Designing a minibinder for a Pseudomonas AraC family protein

The target is an AraC family ligand binding domain-containing protein from Pseudomonas aeruginosa.

Target sequence: MGSRDWIDLARDAETGIETLRAHFEGHAYDPHWHDSYLIGYTEIGVQQFNCRRRRHDSTAGQVFLVEPGEIHDGRAPIAGGFTYSMLYLQPDWLRRELRATFDDAPSDRDPGFHANLTEDPRLTLAIAQAFRVLHGRELRLLRQTALELVLERLRVHLGWREAKPFDPRLPLVALKARASPRAHS

Starting binder: MIYDYFGFKFEVDWEDIEDEDGNKYIKAKIVVFDDDGRRILRPKTVIIPYSPDTTAEDIILAFLSP

Computed backbone of the complex, before any changes:
């Protein structure tokens, strides 16, 4: 980790939603995937990443959207690095909230993102407000409204995928895998 | 193993896994605590391609990336 890198990490006790604001410089992340939906935006600088076999350059105000199990990497291609804010959303939480919010949300499908990068100022603002409410505990009076605004705008970026026997903590690739012990420290 | 970064403590435990085609990966479980020892996130899983040179820092940074 670089000497100017920092993170600010929290969890909202009521919803269980986790928030991360971070700054990284010159760092490259190896390809990897997570067990959560990631929705966030770039505040400053350029975040370059590959996902779905495409290269994306996320600049200030752009929204990045990553599904559980999607392989992606990341780097700061420009001196000075980048700053971003994002939410980790549990798959079960997101599915329940979409069904509660939208009459046309199917009960037998999982939400998926049409694109991994989008320029939608309304979505950026909704995510930023939800981040402030969830992360900065002093704004909790508006939590429900802030999350509803995120879901309402996020809906235009969603498609519906077949429900899979995918464990968010164990992607389909890993369902075929066998564990090999590694040496202890 | 517990690693201190950015004022948080990261407990990282990982194992090698292999898919049916012989591709190797590292499957890591991460638990995050504040300086008072309070767990602040749900346990997380990150999977990365195998490398003999993988460090806990590599795993933690993968978890923190978007």
């Amino acid at each position: 980790m670089g000497s100017r890198d920092w993170i600010d990490l929290a969890r909202d006790a009521e919803t269980g939603i986790e928030t991360l604001r971070a700054h990284f410089e010159g760092h490259a992340y190896d390809p990897h995937w997570h067990d959560s939906y990631l929705i966030g935006y770039t505040e400053i600088g350029v975040q370059q990443f590959n996902c779905r076999r495409r290269r994306h350059d996320s600049t200030a105000g752009q929204v990045f959207l990553v599904e559980p199990g999607e392989i992606h990497d990341g780097r700061a291609p420009i001196a000075g690095g980048f700053t971003y804010s994002m939410l980790y959303l549990q798959p079960d939480w997101l599915r329940r909230e979409l069904r509660a919010t939208f009459d046309d949300a199917p009960s037998d499908r999982d939400p998926g993102f049409h694109a991994n990068l989008t320029e939608d100022p309304r979505l950026t603002l909704a995510i930023a407000q939800a981040f402030r409410v969830l992360h900065g505990r002093e704004l909790r009076l508006l939590r429900q409204t802030a999350l509803e605004l995120v879901l309402e705008r996020l809906r235009v970026h969603l498609g519906w995928r077949e429900a899979k026997p995918f464990d968010p903590r164990l992607p389909l690739v890993a369902l075929k895998a066998r564990a090999s012990p590694r040496a202890h420290s | 193993m517990i690693y201190d970064y950015f004022g948080f403590k990261f407990e990282v435990d990982w194992e090698d896994i292999e898919d049916e085609d012989g591709n190797k990966y590292i499957k890591a479980k991460i638990v995050v605590f504040d300086d008072d020892g309070r767990r602040i996130l749900r346990p997380k899983t990150v999977i990365i391609p195998y490398s003999p040179d993988t460090t806990a820092e590599d795993i933690i940074l993968a978890f923190l990336s978007p």

All structures and outcomes here are computed predictions, not laboratory measurements.

The starting binder is the first baseline, and its F8 rests against target I7 and L9. What does adding a hydroxyl with F8->Y do?

Prediction: The mutant ranks better and becomes the baseline. Y8 keeps both contacts and hydrogen bonds to the backbone of target L9, which probably explains the gain.

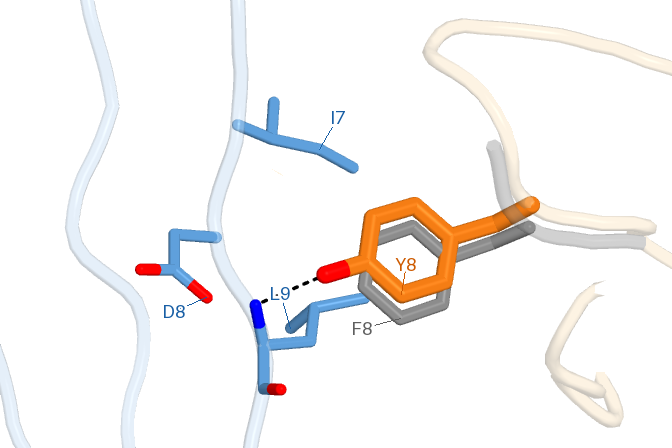
F8->Y beside target I7 and L9, with the old side chain gray, the new one orange and target residues blue. Only one of the repeated predictions is pictured each time, with dashes for its possible hydrogen bonds; the text counts only contacts that most of the models share.

Binder K44 forms a salt bridge with target E18, while I47, on the same strand, touches target W33 and pairs with its backbone. How do K44->N and I47->V fare?

Prediction: The pair scores above the baseline and is kept. N44 hydrogen bonds to target E18, V47 preserves the W33 contacts, and binder L64 reaches target L9. The lysine's charge seems dispensable, though neither mutation can be credited alone.

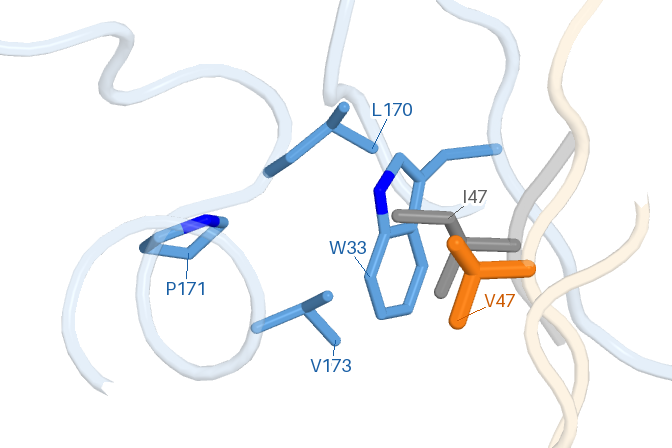
I47->V near target W33, P171 and V173.

In a binder loop, I40 touches target A10, and L41 touches target L9 and E18. Strand residue T45 pairs with the backbone of target D35. What follows from I40->V, L41->M and T45->V?

Prediction: This mutant is superior by the score, and all three mutations carry forward. V40 only grazes the target, V45 keeps the pairing, and M41 adds target Y88. Methionine's longer, flexible chain may supply useful reach.

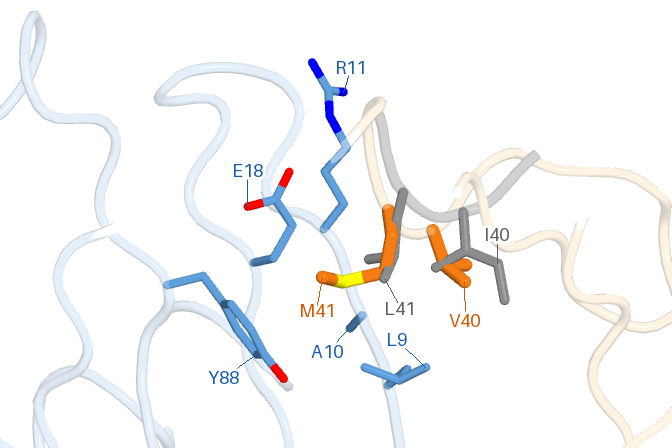
L41->M and I40->V among target L9, A10, E18 and Y88.

Binder Y8 bonds to target L9, P49 lies against target P31, and loop residue S65 touches target Y29 and hydrogen bonds to H32 and H34. What about Y8->M, P49->G and S65->L?

Prediction: The mutant ranks worse and is dropped. L65 gains target F24 and F82, but the bonds to L9 and H32 vanish, G49 hardly reaches P31, and the binder shifts. The added hydrophobic contact apparently cannot offset these losses.

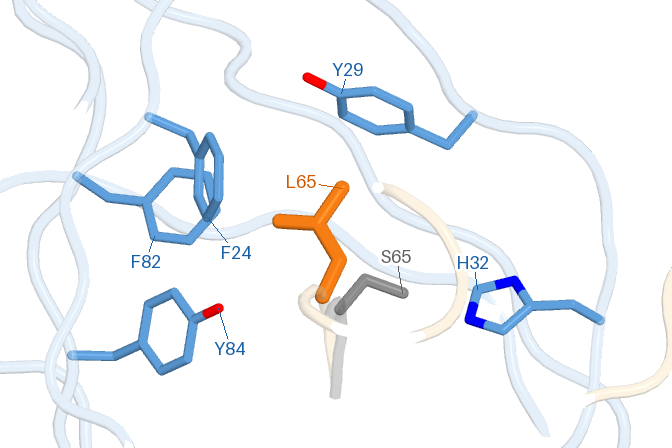
S65->L beside target F24, Y29, H32 and F82.

Binder L64, on the helix, nestles against target I7, L20 and F24. Binder D16 has no stable partner, and E20 only brushes target R169. What happens with D16->P, E20->Q and L64->R?

Prediction: Binding is far less likely by the model, so the baseline stands. R64 hydrogen bonds to target Y29 and Y84 but loses I7 and L20, while P16 and Q20 make no lasting contact. A charge in this hydrophobic pocket is probably costly, and proline may also disturb its strand.

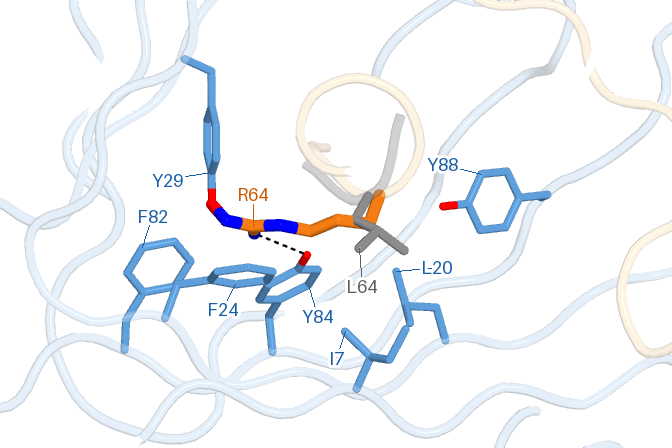
L64->R among target I7, L20, F24, Y29 and Y84.

Binder M41 touches target L9, E18 and Y88, while loop residue T54 has no regular contact. Where do M41->L and T54->I land?

Prediction: They score below the baseline and are discarded. L41 loses target Y88, and I54 finds no partner. This supports methionine at position 41, although the second mutation could contribute.

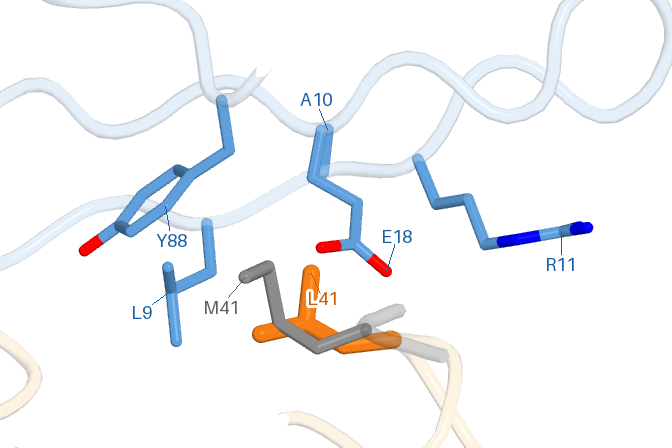
M41->L near target L9, E18 and Y88.

Binder S51 sits in a loop with no settled contact, and L64 occupies the target's I7, L20 and F24 pocket. What comes of S51->H with L64->Y?

Prediction: The mutant ranks far worse and is set aside. The model cannot place the binder reliably, so there are no contacts to interpret. Tyrosine may be too bulky for the pocket.

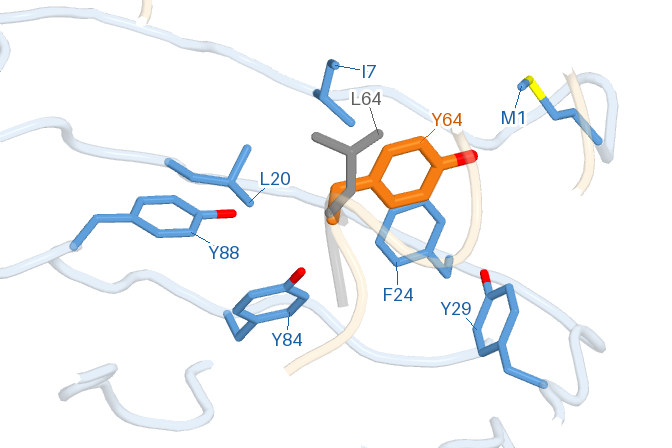
L64->Y with target I7, L20, F24 and Y84.

On the binder's second strand, I17 skims target P171 and E18 has no stable partner. Helix residue A62 touches target H32 and bonds to it through the backbone. Do I17->V, E18->I and A62->Y change the ranking?

Prediction: It stays about the same, and the baseline is retained. V17 sits free, I18 brushes target L175, and Y62 spreads over target Y29, D30 and H32. Y62 trades the H32 bond for one to the D30 backbone, perhaps an even exchange.

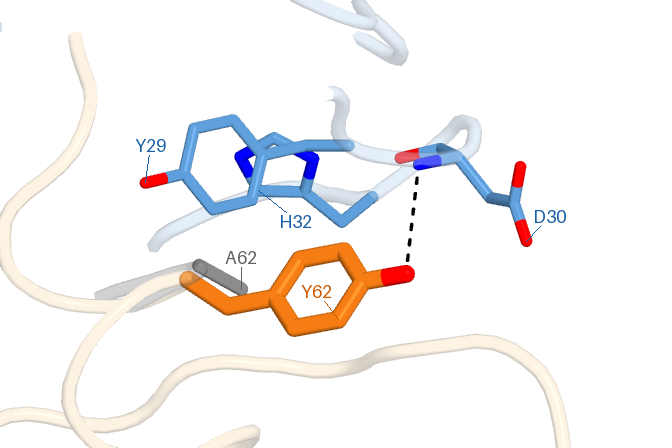
A62->Y beside target Y29, D30 and H32.

What does E18->I do alone, given that this binder glutamate has no lasting target contact?

Prediction: The mutant scores about level with the baseline and is not adopted. I18 settles against target L175, a contact that seems to add little.

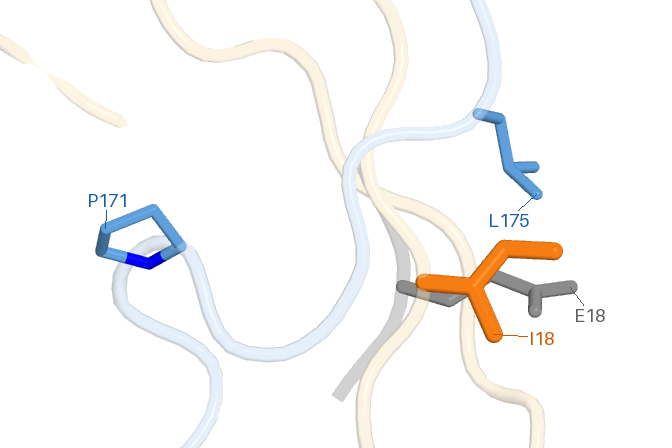
Binder E18->I near target P171 and L175.

Binder E15 and E18 lack steady partners, and I17 just reaches target P171. How does the strand respond to E15->V, I17->V and E18->I?

Prediction: Binding is about as likely by the model, so nothing carries forward. V15 grazes target K176 and R178, while V17 and I18 engage nothing consistently. Binder Y3 and W14 pick up target P181, but this region appears to offer little reward.

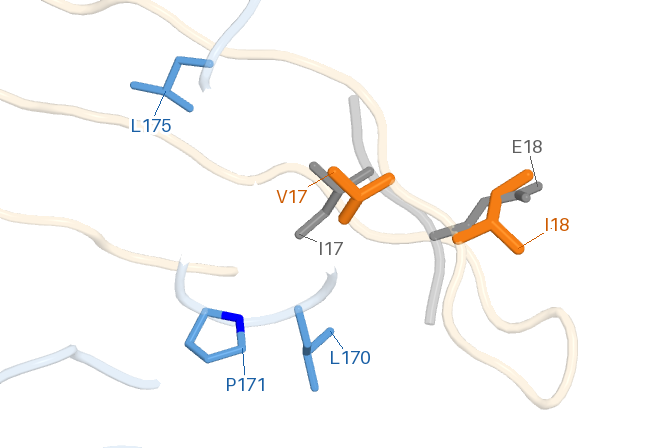
Binder E18->I and I17->V near target L170, P171 and L175.

Binder Y5 rests on target M1, I17 skims target P171, and helix residue F63 meets target Y88 through both packing and a backbone hydrogen bond. What is the effect of Y5->L, I17->V and F63->L?

Prediction: This mutant ranks far better and becomes the baseline. L5 keeps target M1, V17 meets target A174, and L63 retains only the bond to Y88. Binder F6 gains target F24, and A62 bonds to target H34. Smaller side chains may let the binder seat more closely, but no single mutation is isolated, and I17->V brings no gain in the earlier combinations.

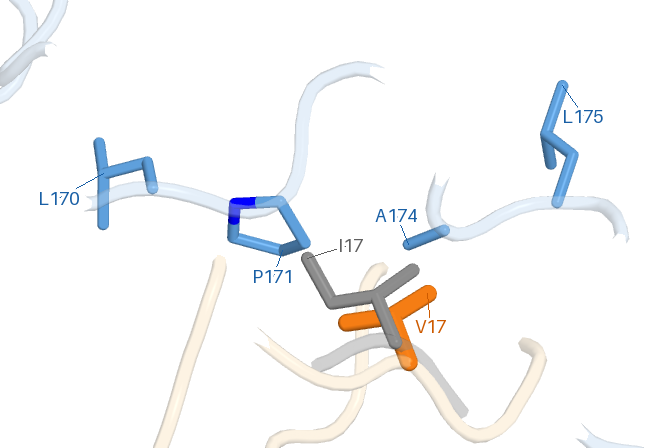
I17->V near target P171, A174 and L175.

Binder A62 now bonds through its backbone to target H32 and H34, while binder E18 and S51 remain unengaged. What do E18->I, S51->K and A62->Y bring?

Prediction: The rank hardly moves, and the baseline stays. I18 pairs with the backbone of target V173, K51 forms a salt bridge with target D30, and Y62 bonds to the D30 backbone. Losing alanine's backbone bonds may cancel these additions.

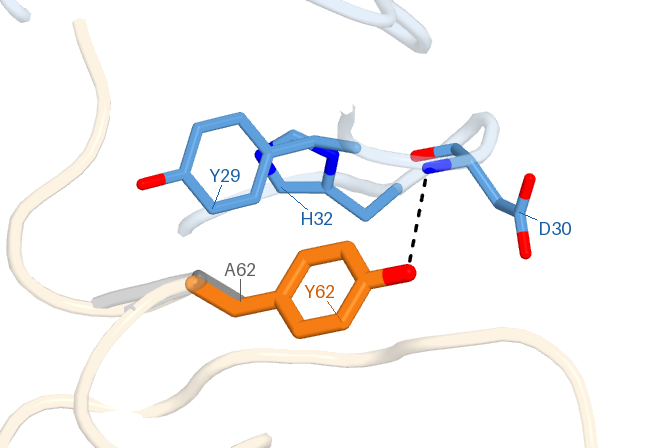
A62->Y with target Y29, D30 and H32.

Binder I30, in the third strand, has no persistent target contact either. What if I30->V accompanies E18->I and A62->Y?

Prediction: Neither superior nor inferior by the score, this mutant is passed over. I18 and V30 find no stable partners, and Y62 repeats its apparently neutral exchange of hydrogen bonds.

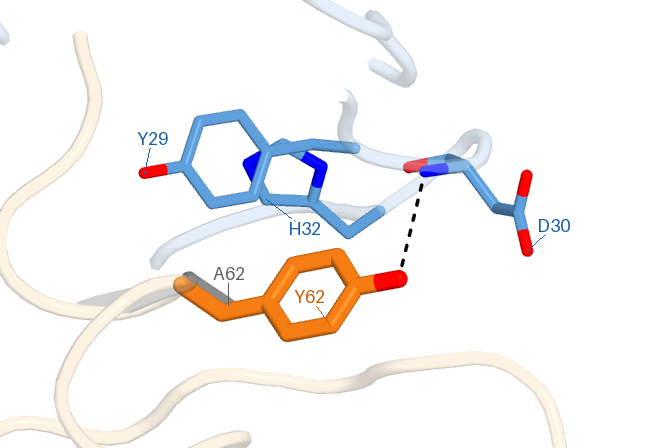
Target Y29, D30 and H32 around A62->Y.

Binder R42 makes salt bridges with target E18 and D35 and hydrogen bonds to S36 and Q90. Binder V45 and L63 bond through their backbones to target D35 and Y88, respectively. How do R42->K, V45->F and L63->W compare?

Prediction: They score far below the baseline and are rejected. K42 loses both salt bridges and sits near positively charged target R11, F45 loses its backbone bonds, and W63 leans on Y88. Lysine probably cannot reproduce arginine's branching network, though the bulky additions may share the blame.

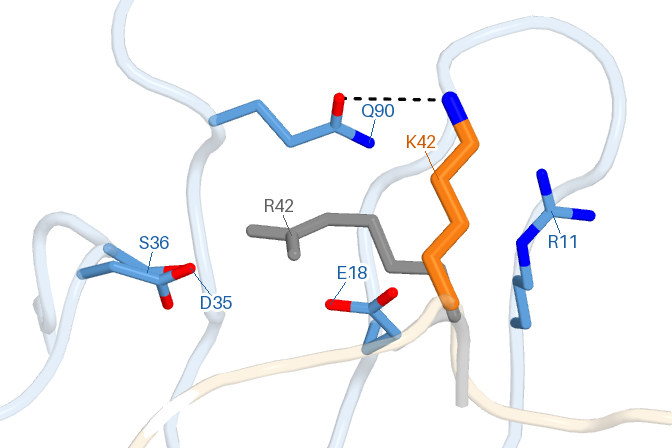
R42->K among target R11, E18, D35, S36 and Q90.

With binder E18 unengaged and A62 against target H32, what do just E18->I and A62->Y achieve?

Prediction: The pair ranks about even with the baseline, which remains. I18 brushes target L172 and Y62 adds target Y29, but binder Y25 loses target W33, so gains and losses may balance.

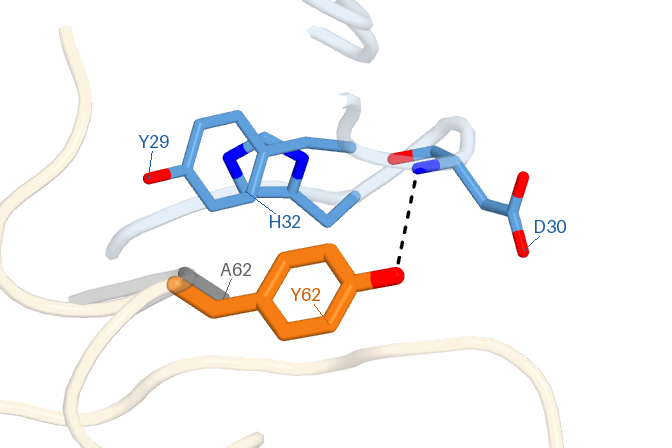
A62->Y next to target Y29, D30 and H32.

What does A62->Y do by itself, replacing the alanine bonded to target H32 and H34?

Prediction: The model finds binding about equally likely, and alanine stays. Y62 again touches target Y29 and H32 and bonds to the D30 backbone. The site seems to have room for a ring without needing one.

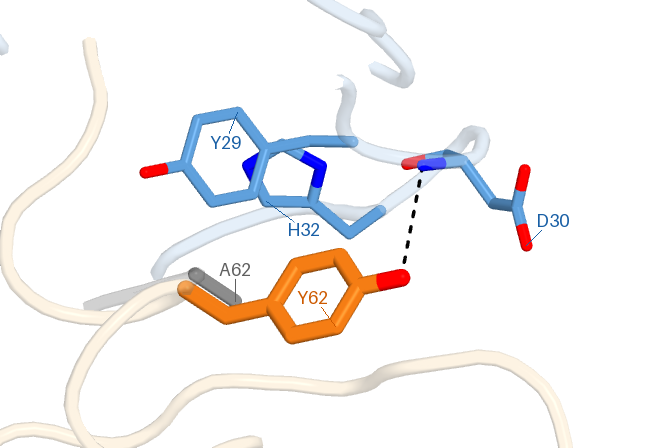
A62->Y alongside target Y29, D30 and H32.

Binder L64 contacts target I7, L20 and F24, and its backbone bonds to target Y84. How does L64->F, another hydrophobic side chain, perform?

Prediction: It is far inferior by the score, so leucine stays. The ring keeps those contacts and adds target L9, but binder V40, E57 and L61 each lose an interaction. Its bulk probably displaces other parts of the binder.

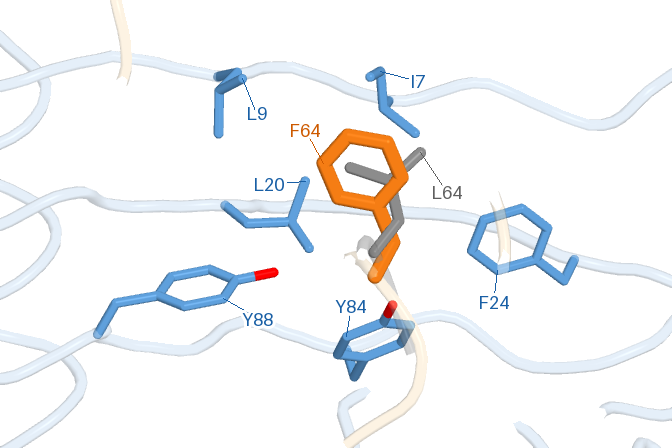
L64->F among target I7, L9, L20 and F24.

Binder M41 touches target L9, E18 and Y88, R42 bridges target E18 and D35, and L63 bonds to target Y88. What results from M41->F, R42->M and L63->P?

Prediction: The mutant ranks far worse and is not kept. F41 and P63 preserve their predecessors' contacts, but M42 loses the salt bridges and the bonds to target S36 and Q90. That loss is a likely cause, and proline may also strain the helix.

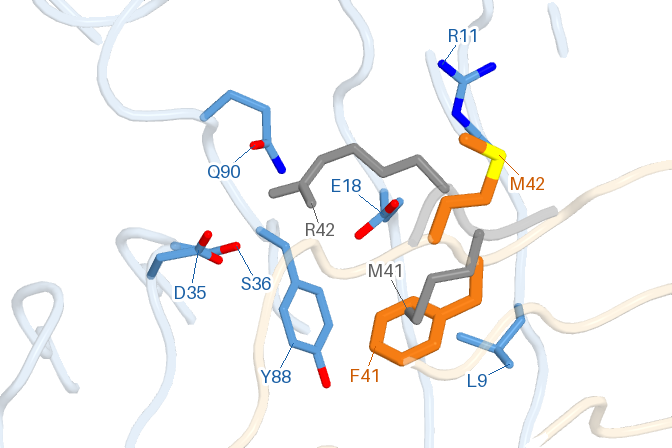
R42->M and M41->F near target E18, D35, Y88 and Q90.

The best design overall carries Y5->L, F8->Y, I17->V, I40->V, L41->M, K44->N, T45->V, I47->V and F63->L. It ranks far better than the start, with a confidently predicted interface.

Final binder: MIYDLFGYKFEVDWEDVEDEDGNKYIKAKIVVFDDDGRRVMRPNVVVIPYSPDTTAEDIILALLSP

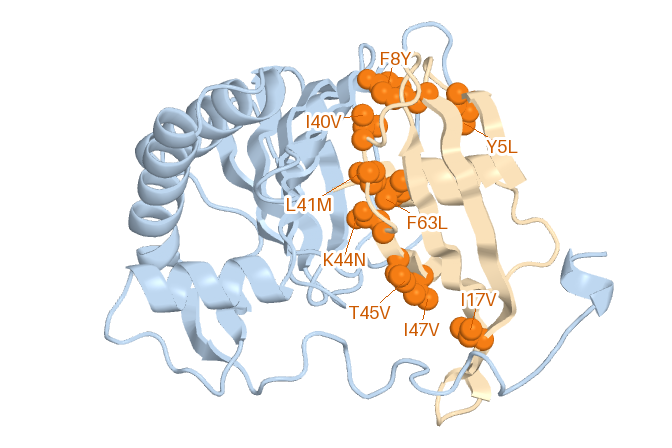
The final complex, with the target pale blue, the binder pale orange and mutated side chains as orange spheres.

The predictions favor leucine at binder position 64, fitted against target I7, L20 and F24, and tyrosine at 8, bonded to the backbone of target L9. On evidence from combined mutations, they also favor arginine at 42 between target E18 and D35, methionine at 41 reaching target Y88, and leucines at 5 and 63. Valines at 45 and 47 maintain backbone pairing with target D35 and W33.

Extra contacts from binder positions 18 and 62 bring no predicted gain. The model's preferences argue against an aromatic or arginine side chain at 64, and against combinations that dismantle the R42 network or give up hydrogen bonds for bulk at 45 and 65.